# Designing a nanobody against ubiquitin-like protein 5

The target, ubiquitin-like protein 5: MIEVVCNDRLGKKVRVKCNTDDTIGDLKKLIAAQTGTHWSKIVLKKWYTIFKDHISLGDYEIHDGMNLELYYQ

The starting nanobody, numbered sequentially along the chain: QVQLVESGGGLVQAGGSLRLSCAASGSVSSNAFLGWYRQAPGKQREVVATSLFGGSTYYADSVKGRFTISRDNDKNTVDLQMNNLKPEDTADYYCRALVFDERYGDTIYWGQGTQVTVSS

Every structure and binding outcome here was computed, not measured.

## 1. Position 96

We begin in the nanobody's CDR3, with R to V at position 96. The arginine formed salt bridges with the target's D59 and E61 and hydrogen-bonded to the backbone of D59.

The mutation was predicted to impair binding, and no reliable bound structure emerged. Valine is short and uncharged, so it probably left those acidic side chains without their positive partner. The starting design remained the current lead.

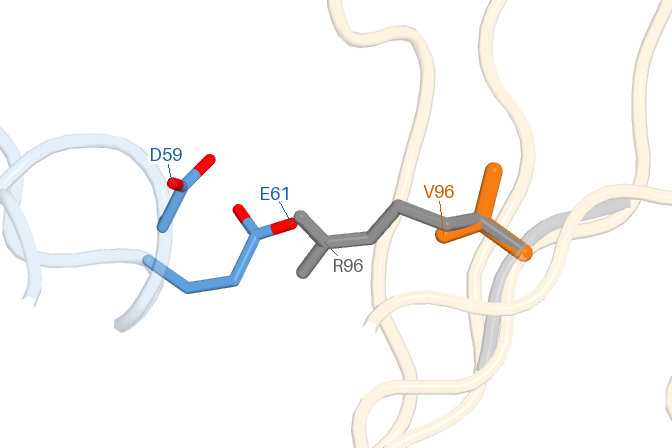
R to V at position 96, overlaid on the earlier pose, with the old side chain gray, the new one orange, and the target's D59 and E61 blue. Only one of the repeated predictions is pictured each time, with dashes for its possible hydrogen bonds; the text follows the consensus of the predictions, so the two can differ.

## 2. Position 50

Next came T to K at position 50, in CDR2, where threonine lay against the target's E61 and hydrogen-bonded to it.

This was predicted to impair binding, and the model could not place the mutant with confidence. Lysine beside glutamate sounds attractive, but its long chain may not have fitted where threonine did. Threonine stayed.

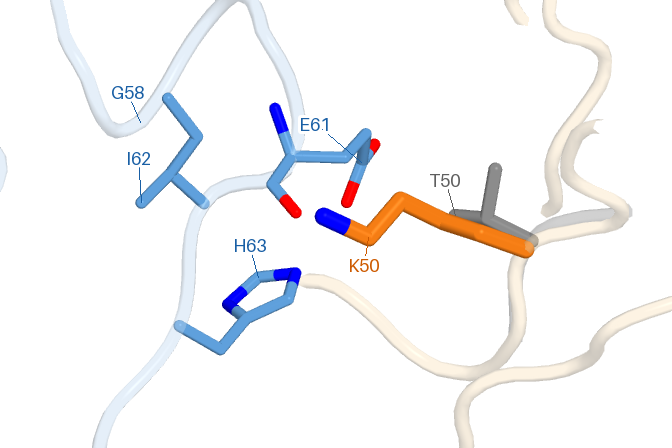
T to K at position 50, overlaid on the earlier pose near the target's G58, E61, I62 and H63.

## 3. Positions 53 and 106

This mutant combined F to P at position 53, in CDR2, with D to W at position 106, in CDR3. The phenylalanine rested on the target's W47. The aspartate formed a salt bridge with the target's K52, touched I55 and Y60, and hydrogen-bonded to Y60.

Together they were predicted to improve binding, and the mutant became the current lead. Proline still met W47. Tryptophan gave up the salt bridge but covered the target's T49, K52, I55 and Y60, keeping a hydrogen bond to Y60. The binder's F33 shifted from E61 toward T49 and Y60, which its F100 released, and its Y58 reached the target's M66. Broader packing may have helped, though this comparison could not apportion the credit.

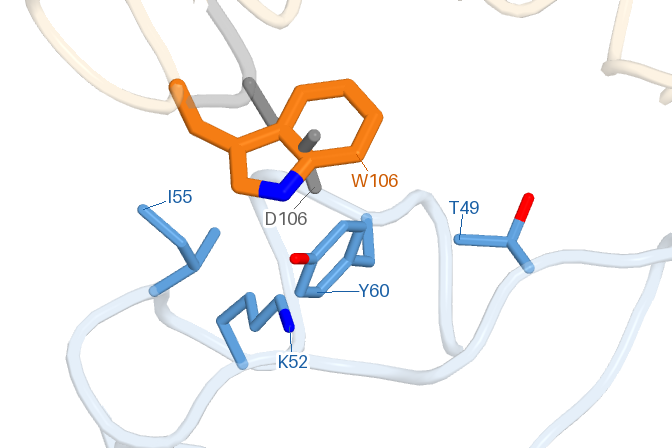
D to W at position 106, with the target's T49, K52, I55 and Y60.

## 4. Positions 58 and 98

Here the mutations were Y to I at position 58, in CDR2, and L to Y at position 98, in CDR3. The tyrosine lay against the target's H63 and M66, the leucine against its Y60.

The pair was predicted to impair binding severely, left no dependable pose, and was dropped. Losing a flat ring at 58 or crowding the space at 98 could each have been responsible.

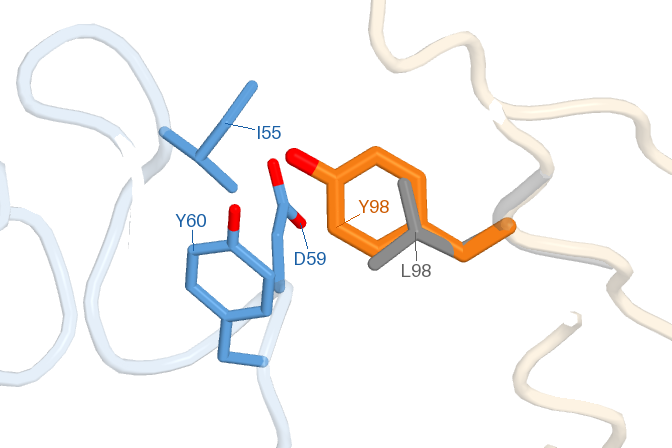
L to Y at position 98, overlaid on the earlier pose beside the target's I55, D59 and Y60.

## 5. Position 53

Now consider P to L at position 53, where proline touched the target's W47.

Leucine was predicted to impair binding greatly, with no trustworthy placement, so proline stayed. Greasiness alone was apparently insufficient. Proline may have shaped the loop favorably, though the starting design had docked with phenylalanine here.

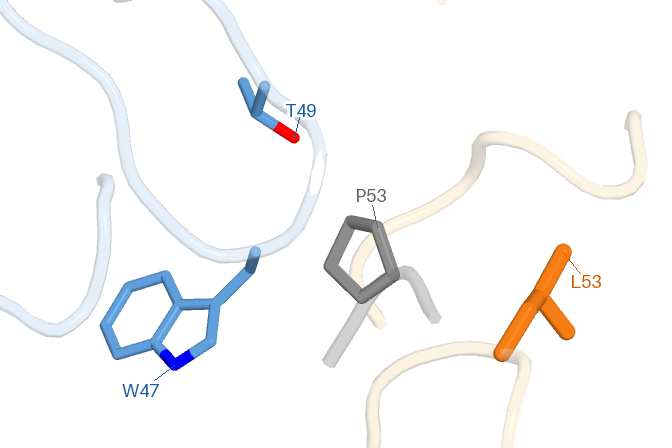
P to L at position 53, overlaid on the earlier pose near the target's W47 and T49.

## 6. Positions 33 and 50

F to V at position 33, in CDR1, came with T to N at position 50. The phenylalanine spanned the target's W47, T49 and Y60, while the threonine hydrogen-bonded to E61.

This mutant was predicted to impair binding sharply and was set aside without a convincing complex. Valine probably covered too little surface, and asparagine may have misplaced the hydrogen bond, but their effects could not be separated.

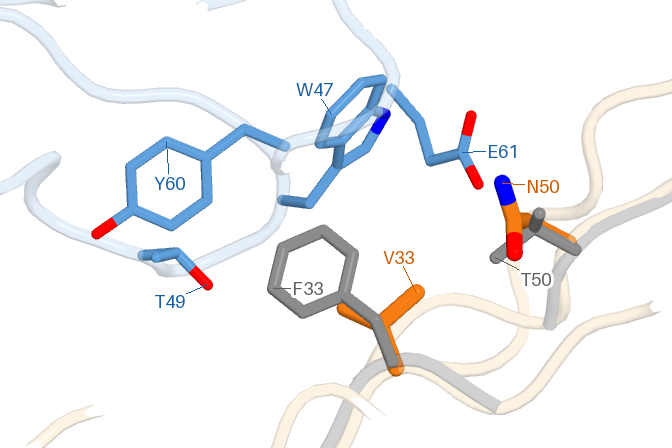
F to V at position 33 and T to N at position 50, overlaid on the earlier pose with the target's W47, T49, Y60 and E61.

## 7. Position 33

Then came F to Y at position 33, adding a hydroxyl to the ring that met the target's W47, T49 and Y60.

That addition was predicted to impair binding heavily, and the docking became uncertain. The site may have offered neither room nor a partner for the hydroxyl. Phenylalanine was retained.

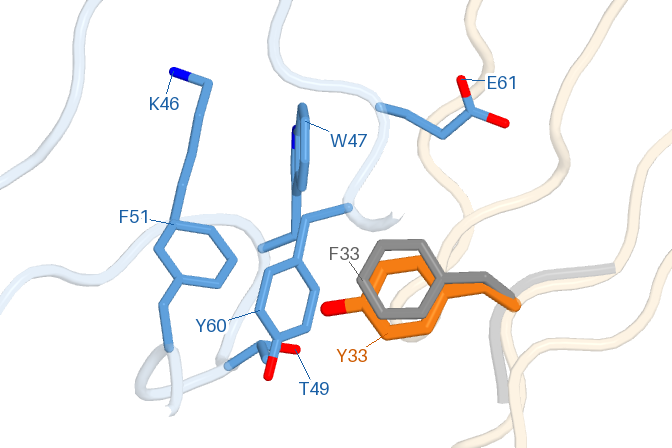
F to Y at position 33, overlaid on the earlier pose among the target's K46, W47, T49, F51, Y60 and E61.

## 8. Position 54

In CDR2, the next mutation was G to D at position 54. Glycine only grazed the target's Y48.

Aspartate was predicted to improve binding and joined the current lead. It rested against the target's W47 and Y48, while the binder's F33 regained contact with E61 and its L52 lost it. No salt bridge appeared, so the gain plausibly came from added surface contact.

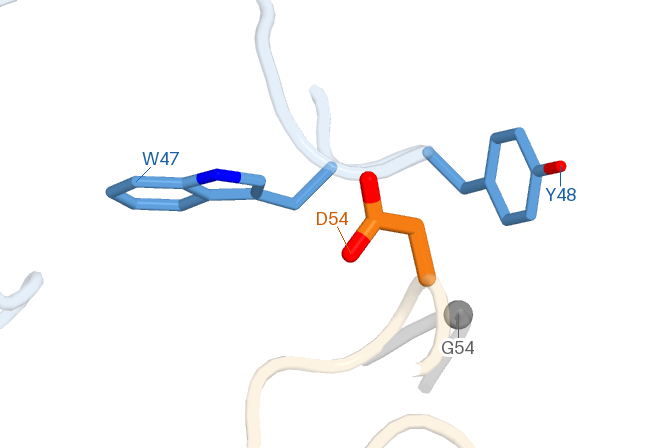
G to D at position 54, with the target's W47 and Y48.

## 9. Positions 54 and 98

This mutant paired D to L at position 54 with L to D at position 98. The aspartate touched the target's W47 and Y48, and the leucine its Y60.

The exchange was predicted to impair binding drastically, gave no credible pose, and was discarded. A negative charge at 98 might have been repelled by the target's D59, although leucine at 54 could also have contributed.

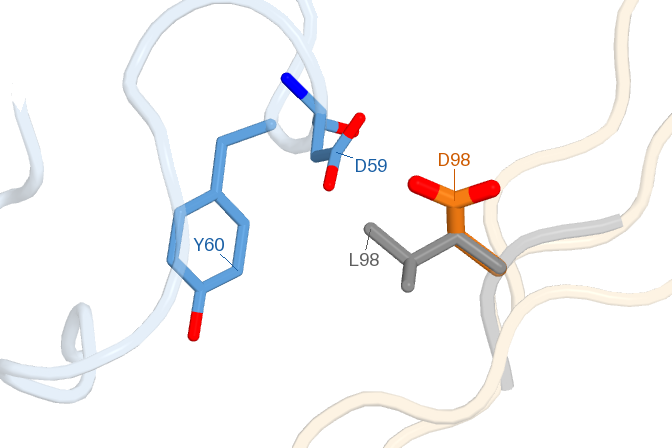
L to D at position 98, overlaid on the earlier pose near the target's D59 and Y60.

## 10. Positions 50 and 54

T to S at position 50 accompanied D to T at position 54. The original threonine engaged the target's E61, and the aspartate its W47 and Y48.

These changes were predicted to impair binding badly, so neither was kept, and the bound arrangement was unresolved. Serine retains a hydroxyl but lacks threonine's methyl, which may have mattered for packing. The change at 54 was an equally possible cause.

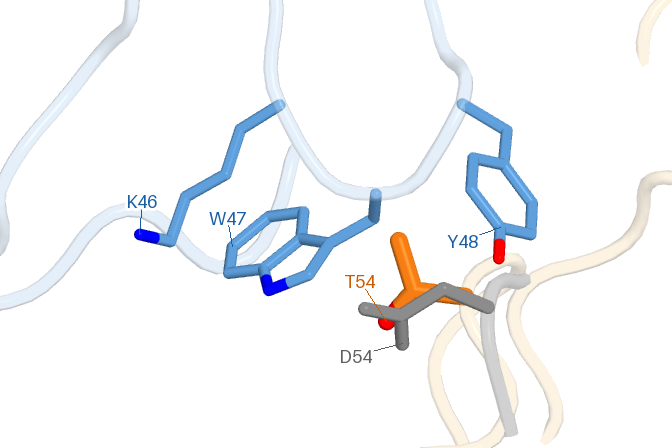
D to T at position 54, overlaid on the earlier pose with the target's K46, W47 and Y48.

## 11. Position 58

Next was Y to H at position 58, where tyrosine contacted the target's H63 and M66.

Histidine was predicted to impair binding substantially and yielded no reliable complex. Its smaller, more polar ring probably covered this patch less well, so tyrosine remained.

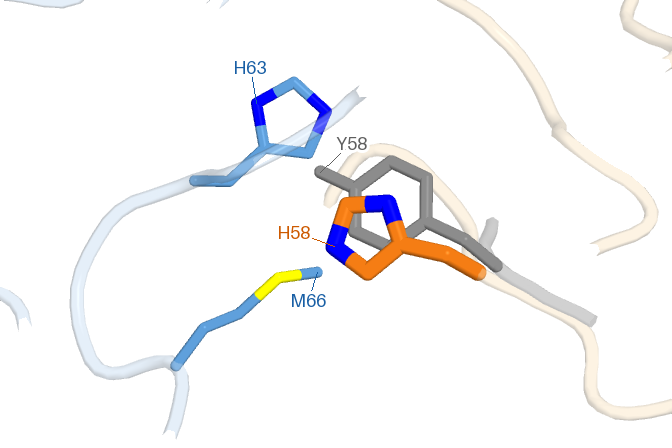
Y to H at position 58, with the target's H63 and M66.

## 12. Positions 33 and 52

F to L at position 33 was combined with L to I at position 52, in CDR2. The phenylalanine touched the target's W47, T49, Y60 and E61, and the leucine its W47.

Though both replacements were hydrophobic, they were predicted to impair binding greatly and were dropped, with the pose in doubt. Shape likely mattered, through the missing ring, isoleucine's different branching, or both.

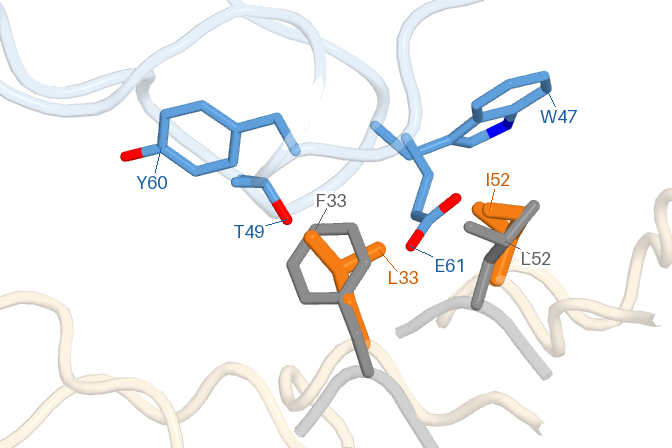
F to L at position 33 and L to I at position 52, with the target's W47, T49, Y60 and E61.

## 13. Position 106

Now take W to D at position 106, restoring the starting residue. Tryptophan covered the target's T49, K52, I55 and Y60 and hydrogen-bonded to Y60.

The reversal was predicted to impair binding strongly. Aspartate recovered the salt bridge with K52 and still bonded to Y60, but missed T49 and I55. The binder's F100 returned to T49, while its F33, D54 and Y58 lost the target's T49, Y48 and M66, respectively. This isolated tryptophan's contribution: its broad ring seemed worth more than the charge pair, and it stayed.

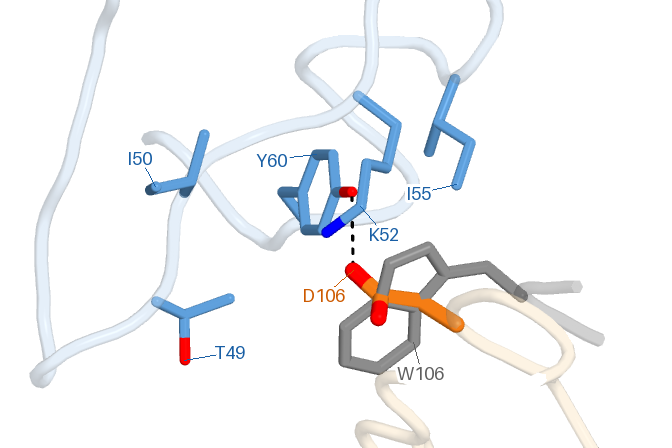
W to D at position 106, with the target's T49, I50, K52, I55 and Y60.

## 14. Position 52

The next mutant carried L to Y at position 52, where leucine leaned on the target's W47.

Tyrosine was predicted to improve binding greatly, making this the current lead. It kept W47, reached the target's E61 and M66, and hydrogen-bonded to the backbone of E61, while the binder's F33 let go of E61. A longer ring with a polar tip likely supplied packing and anchoring together.

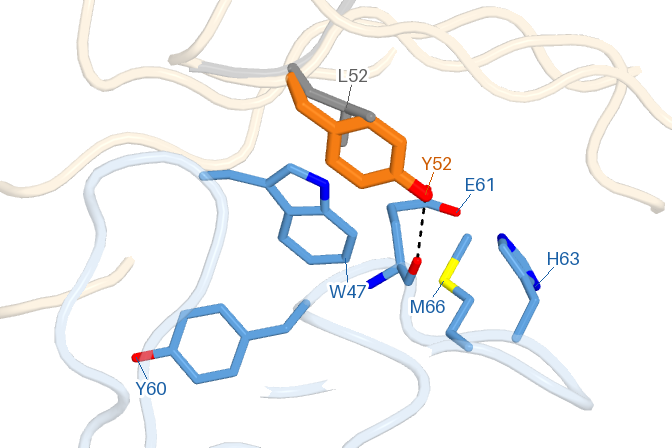
L to Y at position 52, with the target's W47, Y60, E61, H63 and M66.

## 15. Position 103

In CDR3, R to D at position 103 reversed the charge of a residue with no persistent target contact.

This was predicted to leave binding essentially unchanged. Aspartate also made no lasting contact, which probably explained the indifference. Arginine was kept.

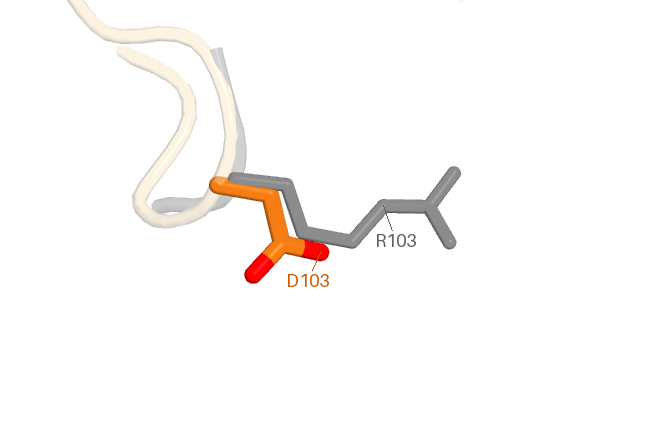
R to D at position 103, with no target residue close enough to be drawn.

## 16. Positions 53 and 106

P to F at position 53 came with W to D at position 106, both returning to starting residues. Proline touched the target's W47, and tryptophan its T49, K52, I55 and Y60.

The pair was predicted to impair binding severely and was not adopted. Phenylalanine met W47, and aspartate bridged to K52 and retained I55 and Y60. The binder's F100 regained T49 and Y60, and its F33 traded T49 for E61, but its D54 and Y58 lost the target's Y48 and M66. This resembled mutant 13, so losing tryptophan may have been explanation enough.

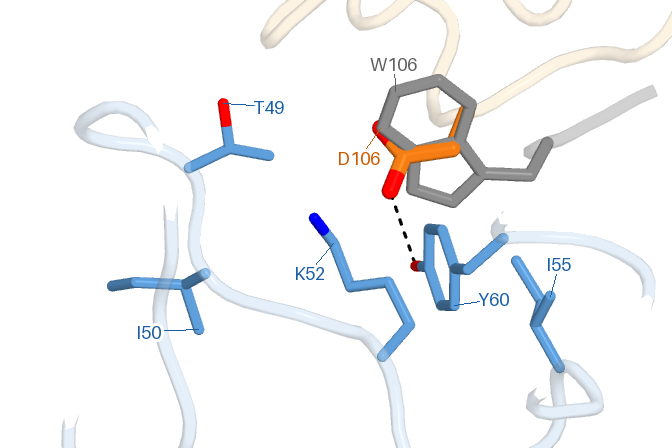
W to D at position 106, with the target's T49, I50, K52, I55 and Y60.

## What this target wants

The best design overall was mutant 14: QVQLVESGGGLVQAGGSLRLSCAASGSVSSNAFLGWYRQAPGKQREVVATSYPDGSTYYADSVKGRFTISRDNDKNTVDLQMNNLKPEDTADYYCRALVFDERYGWTIYWGQGTQVTVSS

It carried L to Y at position 52, F to P at position 53, G to D at position 54 and D to W at position 106. It had a confidently modelled interface and was predicted to bind far better than the start.

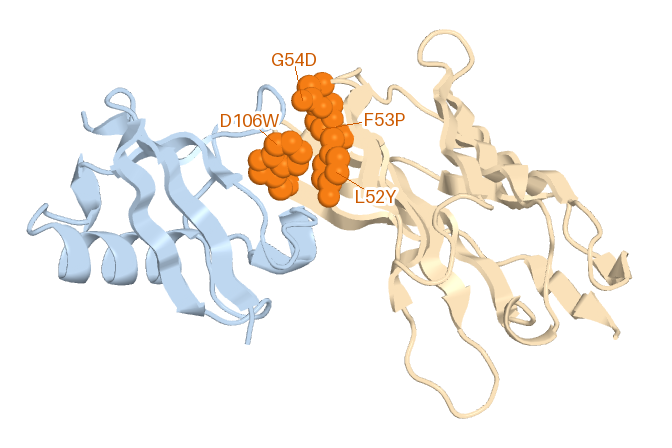
The final complex, with the target pale blue, the binder pale orange, and side chains that differ from the start as orange spheres.

The predictions favored aromatic coverage: the binder's F33 across the target's W47, T49 and Y60, its W106 over T49, K52, I55 and Y60, and its Y58 against H63 and M66. At binder position 52 they favored a tyrosine that could both pack and bond to the backbone of the target's E61.

For the target's acidic D59 and E61, they favored the binder's positive R96 and compact, hydrogen-bonding T50. Around the target's W47 and Y48, they preferred the binder's P53 and D54. The binder's Y37 and S56 also hydrogen-bonded to the target's E61 and W47, respectively, and its L98 and I108 rested on Y60 and D59, though none was tested alone.

The predictions argued against valine at binder position 96, lysine at 50, leucine at 53, histidine at 58, an added hydroxyl at 33, and trading the tryptophan at 106 for a salt bridge.